Biochemist: The target is the Required for excision 1-B domain containing protein from Euteleostomi.

Target sequence: MSSPDVKSLVRRFYVLQAERVEAYKLFEEGHEAYLRTGPHYDFGHYRQLVHEITKAFCAISNEILEVKERLHRDFDRPDLSEHIEKLQRREKQKLELTAKLQLAKQSVQDHPDDEGCHEKVREIKQDIIKNKEALSEILQDFKYDSEEPE

Starting minibinder: MTEEELEERLKEGMEGYFGVALKILSYLRTLSDDDDDDDDDEAKEELIEEFKEAFLDYAKSVKEEYERENQ

Modelled complex:
Amino acid sequence: MSSPDVKSLVRRFYVLQAERVEAYKLFEEGHEAYLRTGPHYDFGHYRQLVHEITKAFCAISNEILEVKERLHRDFDRPDLSEHIEKLQRREKQKLELTAKLQLAKQSVQDHPDDEGCHEKVREIKQDIIKNKEALSEILQDFKYDSEEPE
Amino acid sequence: MTEEELEERLKEGMEGYFGVALKILSYLRTLSDDDDDDDDDEAKEELIEEFKEAFLDYAKSVKEEYERENQ
């Protein structure tokens, strides 16, 4: 197999990131279905959802890290590699916030008159918005640097 | 609900919440190759505490249901 060029690695990265975004949509949909099994929650369903989603996330992340390494090692583009490193740290935060949101949403469903539960959901949603803004900025920097002449 | 059913529901909840927590933590380790990140340890502990609190809240609700049925 011939060595991919920088443009093909950048395209590969965008495909992988789009797959990760789609996996989050499926995660959200599956969690909503799990919540509808309450108040006698189907924990088997929740565990299977998380198993399948984390399996997909691991596969995507491994390929993204391979792209990151190749950009640095094979093409001397540590600028692009660093953007992917920052992205992965923000993606870690995204999953942490997503898990917290899932638990908070269940707490709202179980305690609908508890304003503290509703406040927690709102707070986590604001943190997710801030994290999404940080992700968008990293992706803009990656795009700008990837389009520059060498 | 019998006492046996109460115990089974508590076990299912514990296995559910902690099983999910472990899978999520396992994936979070793969997102970076940083071995000595103290901020990672704090975030990991916080997430574990969130799942623990969720289980304890579930356990309380199941126990209250059992007590109401056995008045």

Structural biologist: All structures and binding effects here are computed predictions, not measurements.

Biochemist: What does E15Q/F51M do to the binder?

Structural biologist: The modelled interface deteriorates, so the starting design remains the running best. Position 15 in helix 1 only grazes target R47 either way. In helix 2, F51 rests against target A99 and L103, while methionine holds only L103, suggesting that a ring fills this patch better.

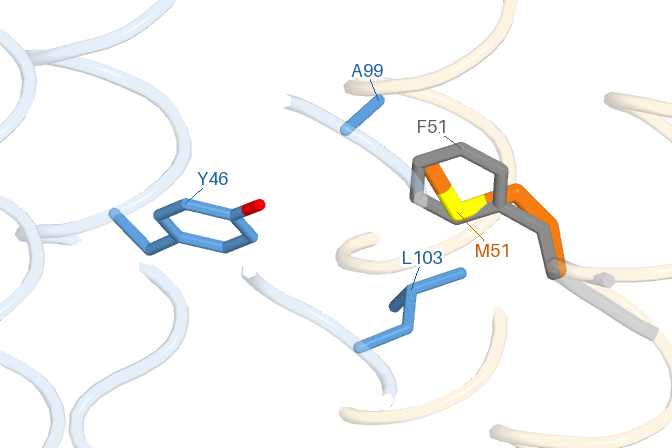
F51M near target Y46, A99 and L103, with the old side chain gray, the new one orange and target residues blue. Throughout, dashed lines are the polar contacts of just the one model drawn; the discussion ignores those that don't recur across predictions.

Biochemist: And D40M/Y58V, both in helix 2?

Structural biologist: It underperforms badly in silico. Methionine forfeits the salt bridge to target K92 and finds no steady partner, while the shorter valine loses tyrosine's contact with target F43. Either loss could be responsible.

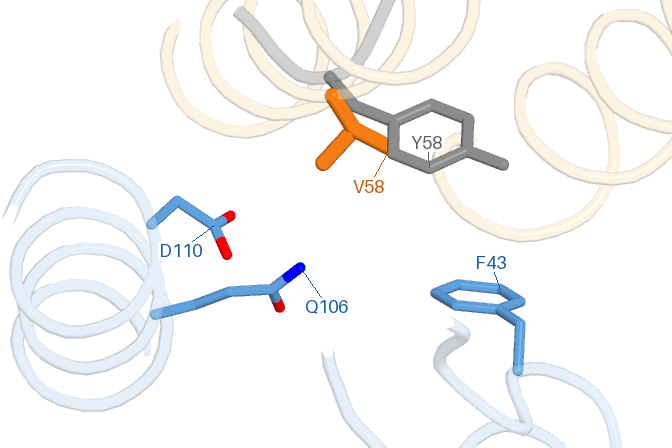
Y58V with target F43, Q106 and D110.

Biochemist: What about F51Y/S61R?

Structural biologist: The modelled interface improves, and this becomes the running best. Tyrosine keeps the ring against target A99 and L103. In helix 2, arginine replaces an unengaged serine and forms a salt bridge with target D110. That bridge may help, but neither edit is tested alone.

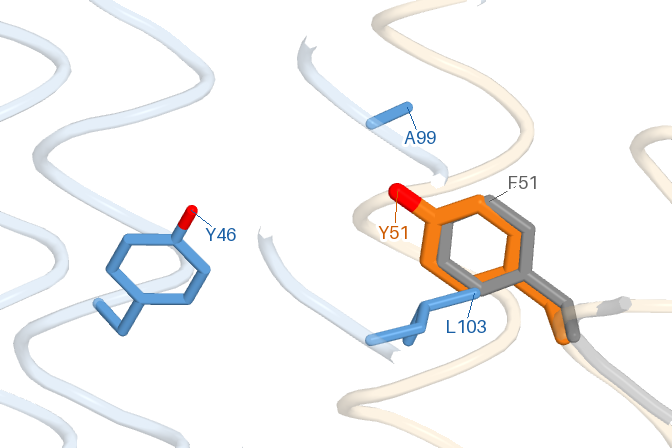
F51Y beside target Y46, A99 and L103.

Biochemist: How does L31S/D57T compare?

Structural biologist: It underperforms in silico and is dropped. L31, in helix 1, lies along target E91 and K92, whose carbon stems offer a greasy surface that serine no longer reaches. In helix 2, threonine gives up D57's hydrogen bond to target H111.

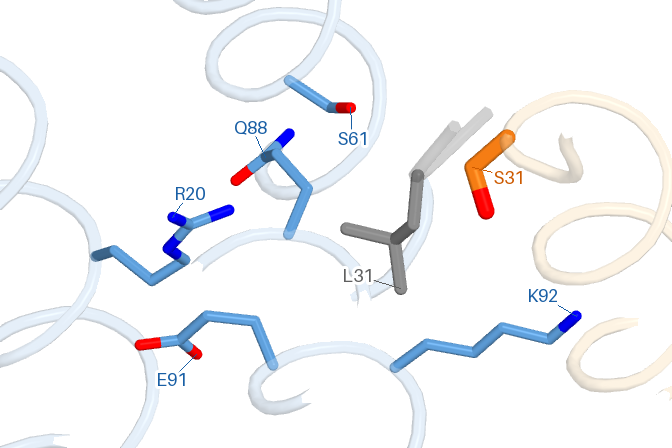
L31S with target S61, E91 and K92.

Biochemist: Suppose helix 1 takes Y27D/L28F.

Structural biologist: The modelled interface deteriorates sharply, leaving no reliable placement. Y27 had hydrogen-bonded to target R20 and nestled against F57, C58 and L95, a largely nonpolar site that probably disfavors aspartate. Phenylalanine might also crowd target K92, L95 and E96, where L28 sat.

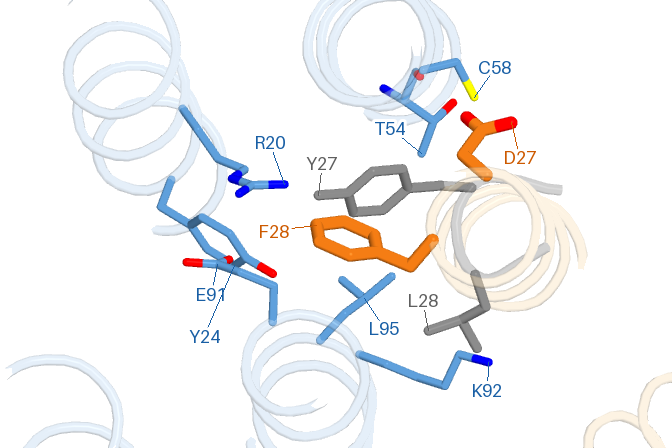
Y27D/L28F laid onto the earlier pose, near target R20, C58, K92 and L95.

Biochemist: And V20D/Y27P?

Structural biologist: This fares far worse in silico, with no dependable binding mode. Aspartate puts a charge where V20, in helix 1, met target Y46, R47 and V50. Proline removes the binder's Y27 ring and may distort the helix.

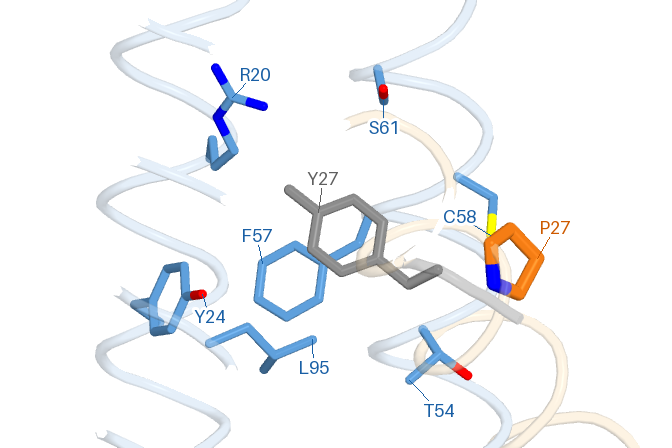
Y27P laid onto the earlier pose, near target R20, F57, C58 and L95.

Biochemist: What comes of D34F/E46D?

Structural biologist: The modelled interface holds level, so the running best stays. Loop position 34 has no steady partner either way. In helix 2, the shorter aspartate lies less closely against target K100 but preserves the salt bridge.

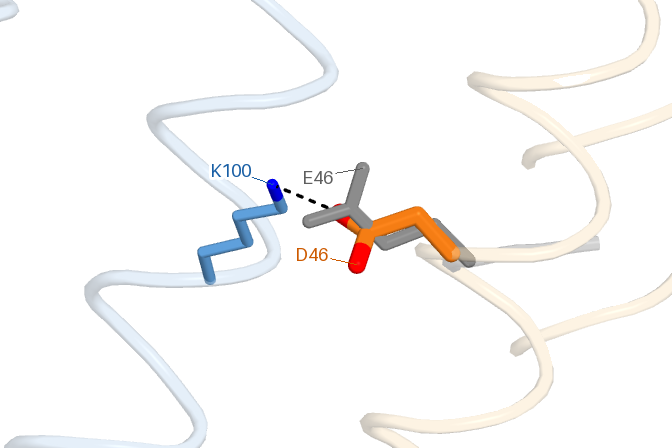
E46D with target K100.

Biochemist: How about R9H/G13D in helix 1?

Structural biologist: It underperforms severely in silico, and the binder's position becomes uncertain. R9 had hydrogen-bonded to target H40, which histidine may not reach. Aspartate introduces charge beside target F43, where glycine made only glancing contact.

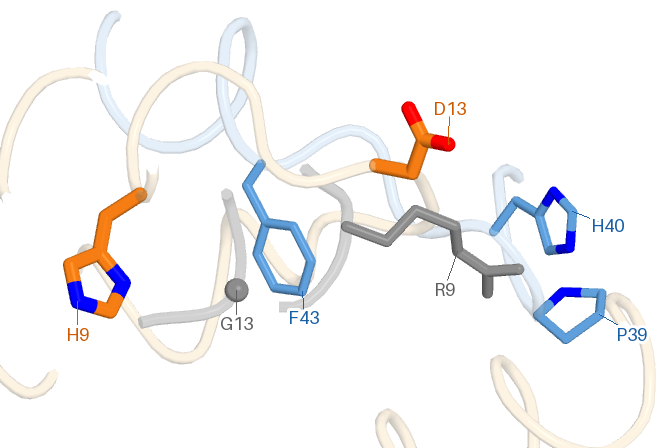
R9H/G13D laid onto the earlier pose, near target P39, H40 and F43.

Biochemist: What happens with K23D/R61S?

Structural biologist: In silico it is a draw, and neither edit is kept. Aspartate in helix 1 loses target V50 but retains T54 and the hydrogen bond to H51. Serine surrenders the bridge to target D110, so that bridge looks dispensable.

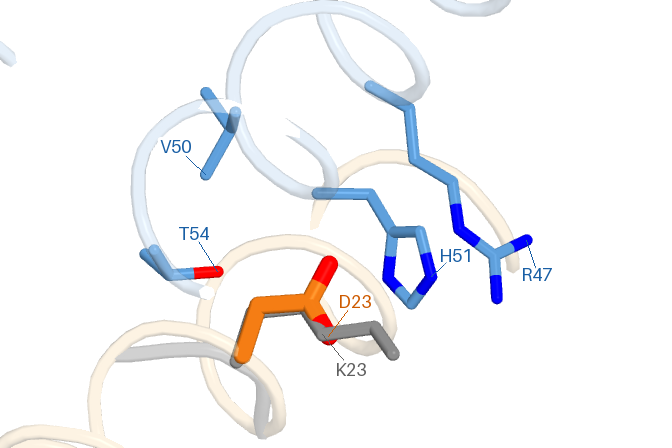
K23D with target V50, H51 and T54.

Biochemist: And L31F/R61A?

Structural biologist: The modelled interface is about as good, and the running best stands. Phenylalanine covers target E91 and K92 as leucine did, and adds Q88. Alanine loses target D110, again at no evident cost, though the edits could offset each other.

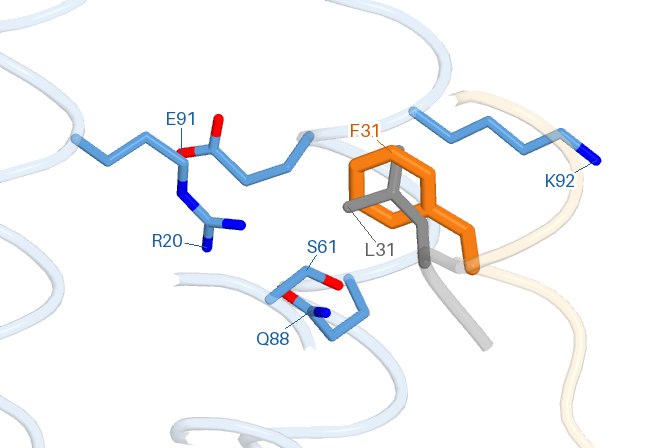
L31F beside target Q88, E91 and K92.

Biochemist: What does E12D/D57E give?

Structural biologist: The modelled interface deteriorates greatly and the binder shifts. Position 12 in helix 1 skims target F43 as before. The longer glutamate loses D57's hydrogen bond to target H111, and binder E50 loses its bridge to target K120. Both edits preserve charge, so side-chain length may matter.

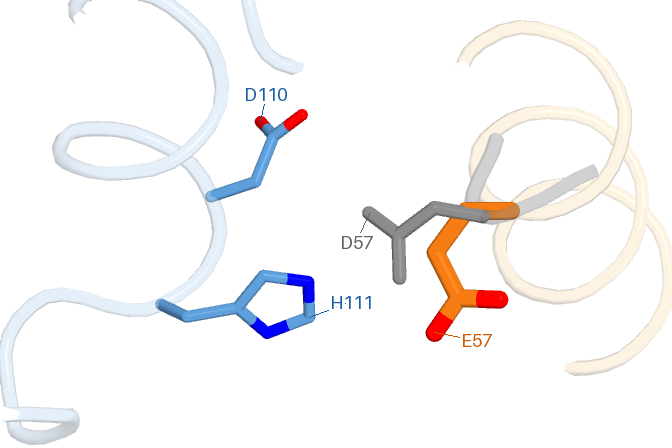
D57E with target D110 and H111.

Biochemist: What about L31F/D40E?

Structural biologist: It ties in silico and is not adopted. Phenylalanine again extends to target Q88, and glutamate maintains the salt bridge to target K92.

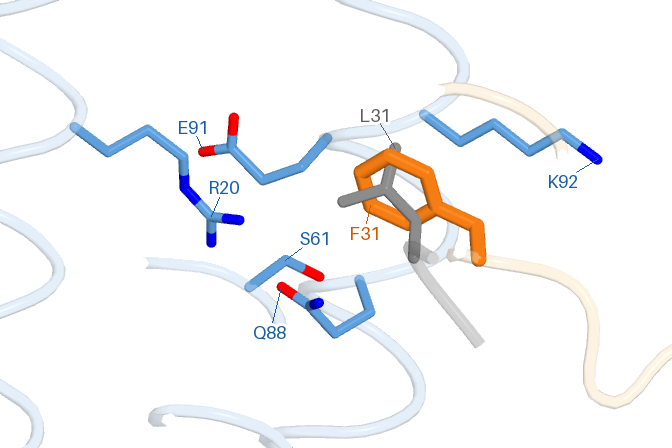
L31F near target Q88, E91 and K92.

Biochemist: Where does E12K/Y17D lead?

Structural biologist: The modelled interface deteriorates drastically, with no trustworthy arrangement. Y17, in helix 1, had spanned target F43 and L103 and hydrogen-bonded to Q106. Aspartate cannot supply that broad surface, a likelier cause than the charge reversal at peripheral position 12.

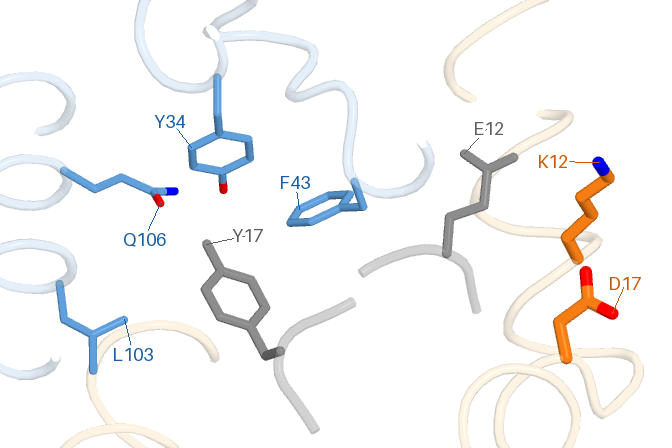
E12K/Y17D laid onto the earlier pose, near target F43, L103 and Q106.

Biochemist: And G13W/K23L?

Structural biologist: It underperforms in silico and is set aside. Tryptophan engages target F43, but binder R9 loses its hydrogen bond to target H40 and binder Y17 leaves target L103, perhaps displaced by the bulk. Leucine keeps target V50, H51 and T54, without lysine's hydrogen bond.

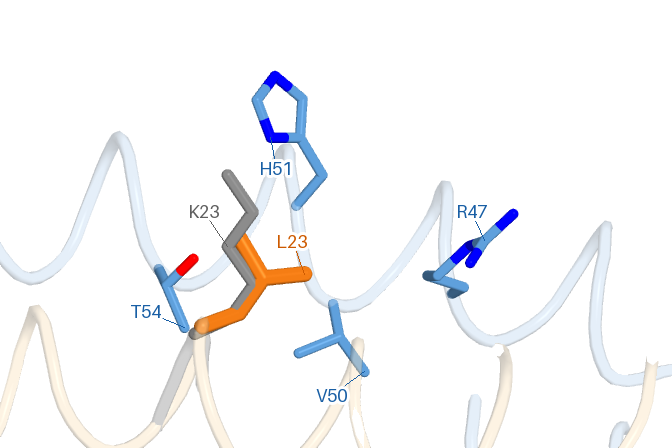
K23L with target V50, H51 and T54.

Biochemist: How does D40I/R61I fare?

Structural biologist: It outperforms the running best in silico and replaces it. Both salt bridges give way to nonpolar contact, I40 against target K92 and I61 against target D110 and H111. Binder A43 and A54 also gain contact with target E96 and L103, respectively. Closer packing may explain the gain.

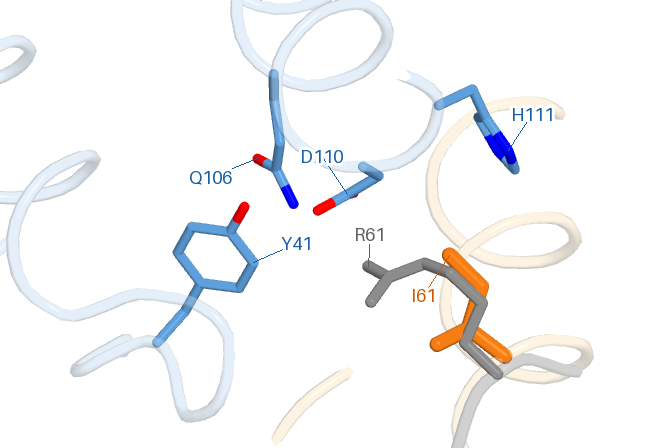
R61I near target Y41, D110 and H111.

Biochemist: What about R9K/A54N?

Structural biologist: The modelled interface is essentially unchanged, so neither is carried forward. Lysine preserves the hydrogen bond to target H40. Asparagine, in helix 2, stays against target L103 and adds a hydrogen bond to S107 without net benefit.

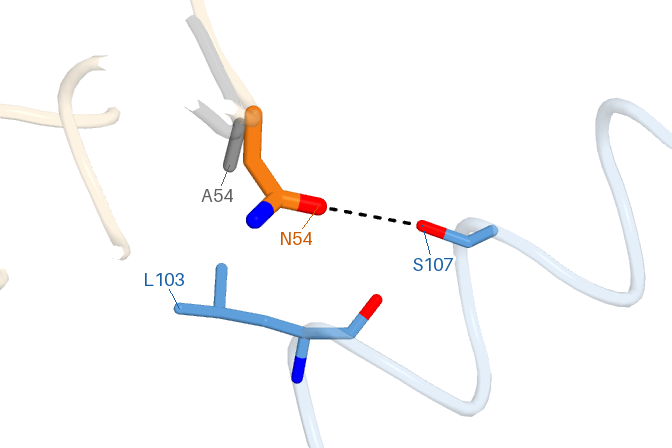
A54N with target L103 and S107.

Biochemist: And K23V/L47H?

Structural biologist: It underperforms by a wide margin in silico, docking differently. Position 23 leaves target H51 and T54 for L95 and E96. Position 47 in helix 2, formerly brushing target E96 and A99, now meets C58. These contacts describe the move without revealing its cause.

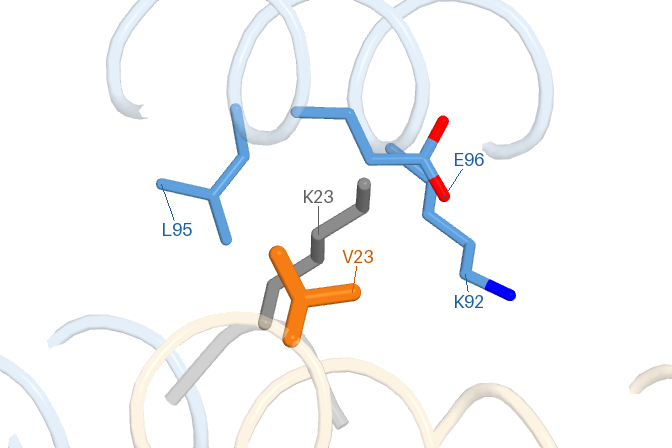
K23V near target K92, L95 and E96, with the old binder laid onto the new pose.

Biochemist: What does Y27P/L31F do?

Structural biologist: The modelled interface deteriorates heavily, and the binder settles in another orientation. Proline abandons the site around target F57 and L95 for L103, and F31 has no steady partner. Since L31F was tolerated earlier, proline is the likely cause.

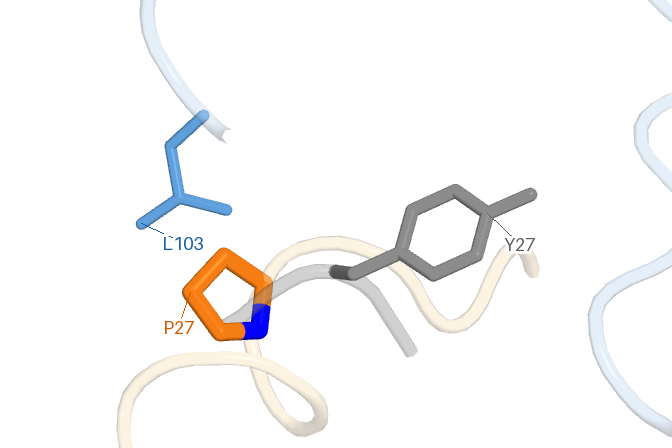
Y27P near target L103, with the old binder laid onto the new pose.

Biochemist: And G13A/I61S?

Structural biologist: It performs comparably in silico, leaving the running best in place. Alanine rests against target F43, while serine loses target D110 and scarcely reaches H111. Either I61 contributes little or alanine compensates.

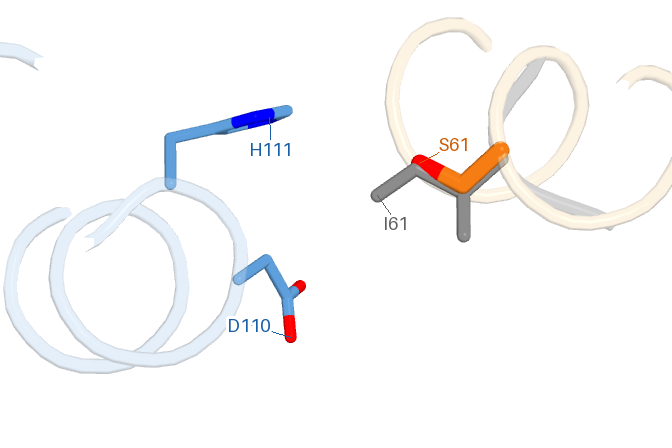
I61S with target D110 and H111.

Biochemist: Which design is best overall?

Structural biologist: The one carrying D40I/F51Y/S61I relative to the start. It outperforms the starting design in silico, with a confidently predicted interface.

Its sequence is: MTEEELEERLKEGMEGYFGVALKILSYLRTLSDDDDDDDIDEAKEELIEEYKEAFLDYAKIVKEEYERENQ

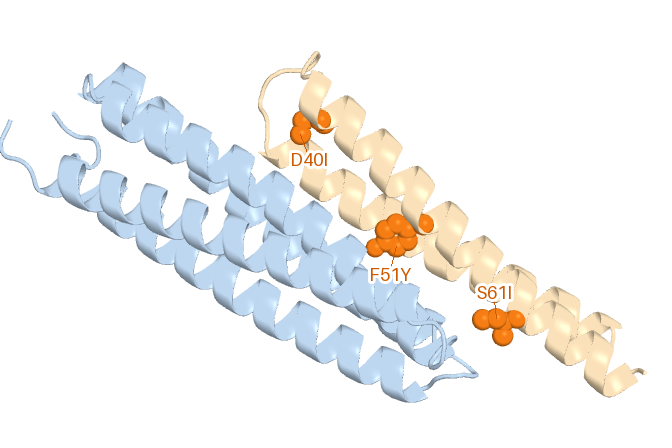
The final complex, target pale blue and binder pale orange, with side chains that differ from the start as orange spheres.

Biochemist: What does this target want from a binder?

Structural biologist: The predictions favor aromatic and aliphatic side chains along its helices, although paired edits leave individual credit uncertain. In binder helix 1, that means Y17 across target F43 and L103, V20 against target Y46 and V50, and Y27 at target F57, C58 and L95. Leucine at binder position 28, and leucine or phenylalanine at 31, suit the surface around target K92. In helix 2, the favored set is I40 against target K92, Y51 over target A99 and L103, and Y58 beside target F43.

Among polar contacts, the predictions favor arginine or lysine at binder position 9 for target H40, a hydrogen-bonding residue at 23 for target H51, an acid at 46 for target K100, and aspartate at 57 for target H111. Binder position 61 is permissive, while 13 seems best kept small and uncharged. They argue against aspartate at the nonpolar anchors 17, 20 and 27, proline at 27, and shrinking the side chains at 31 or 58.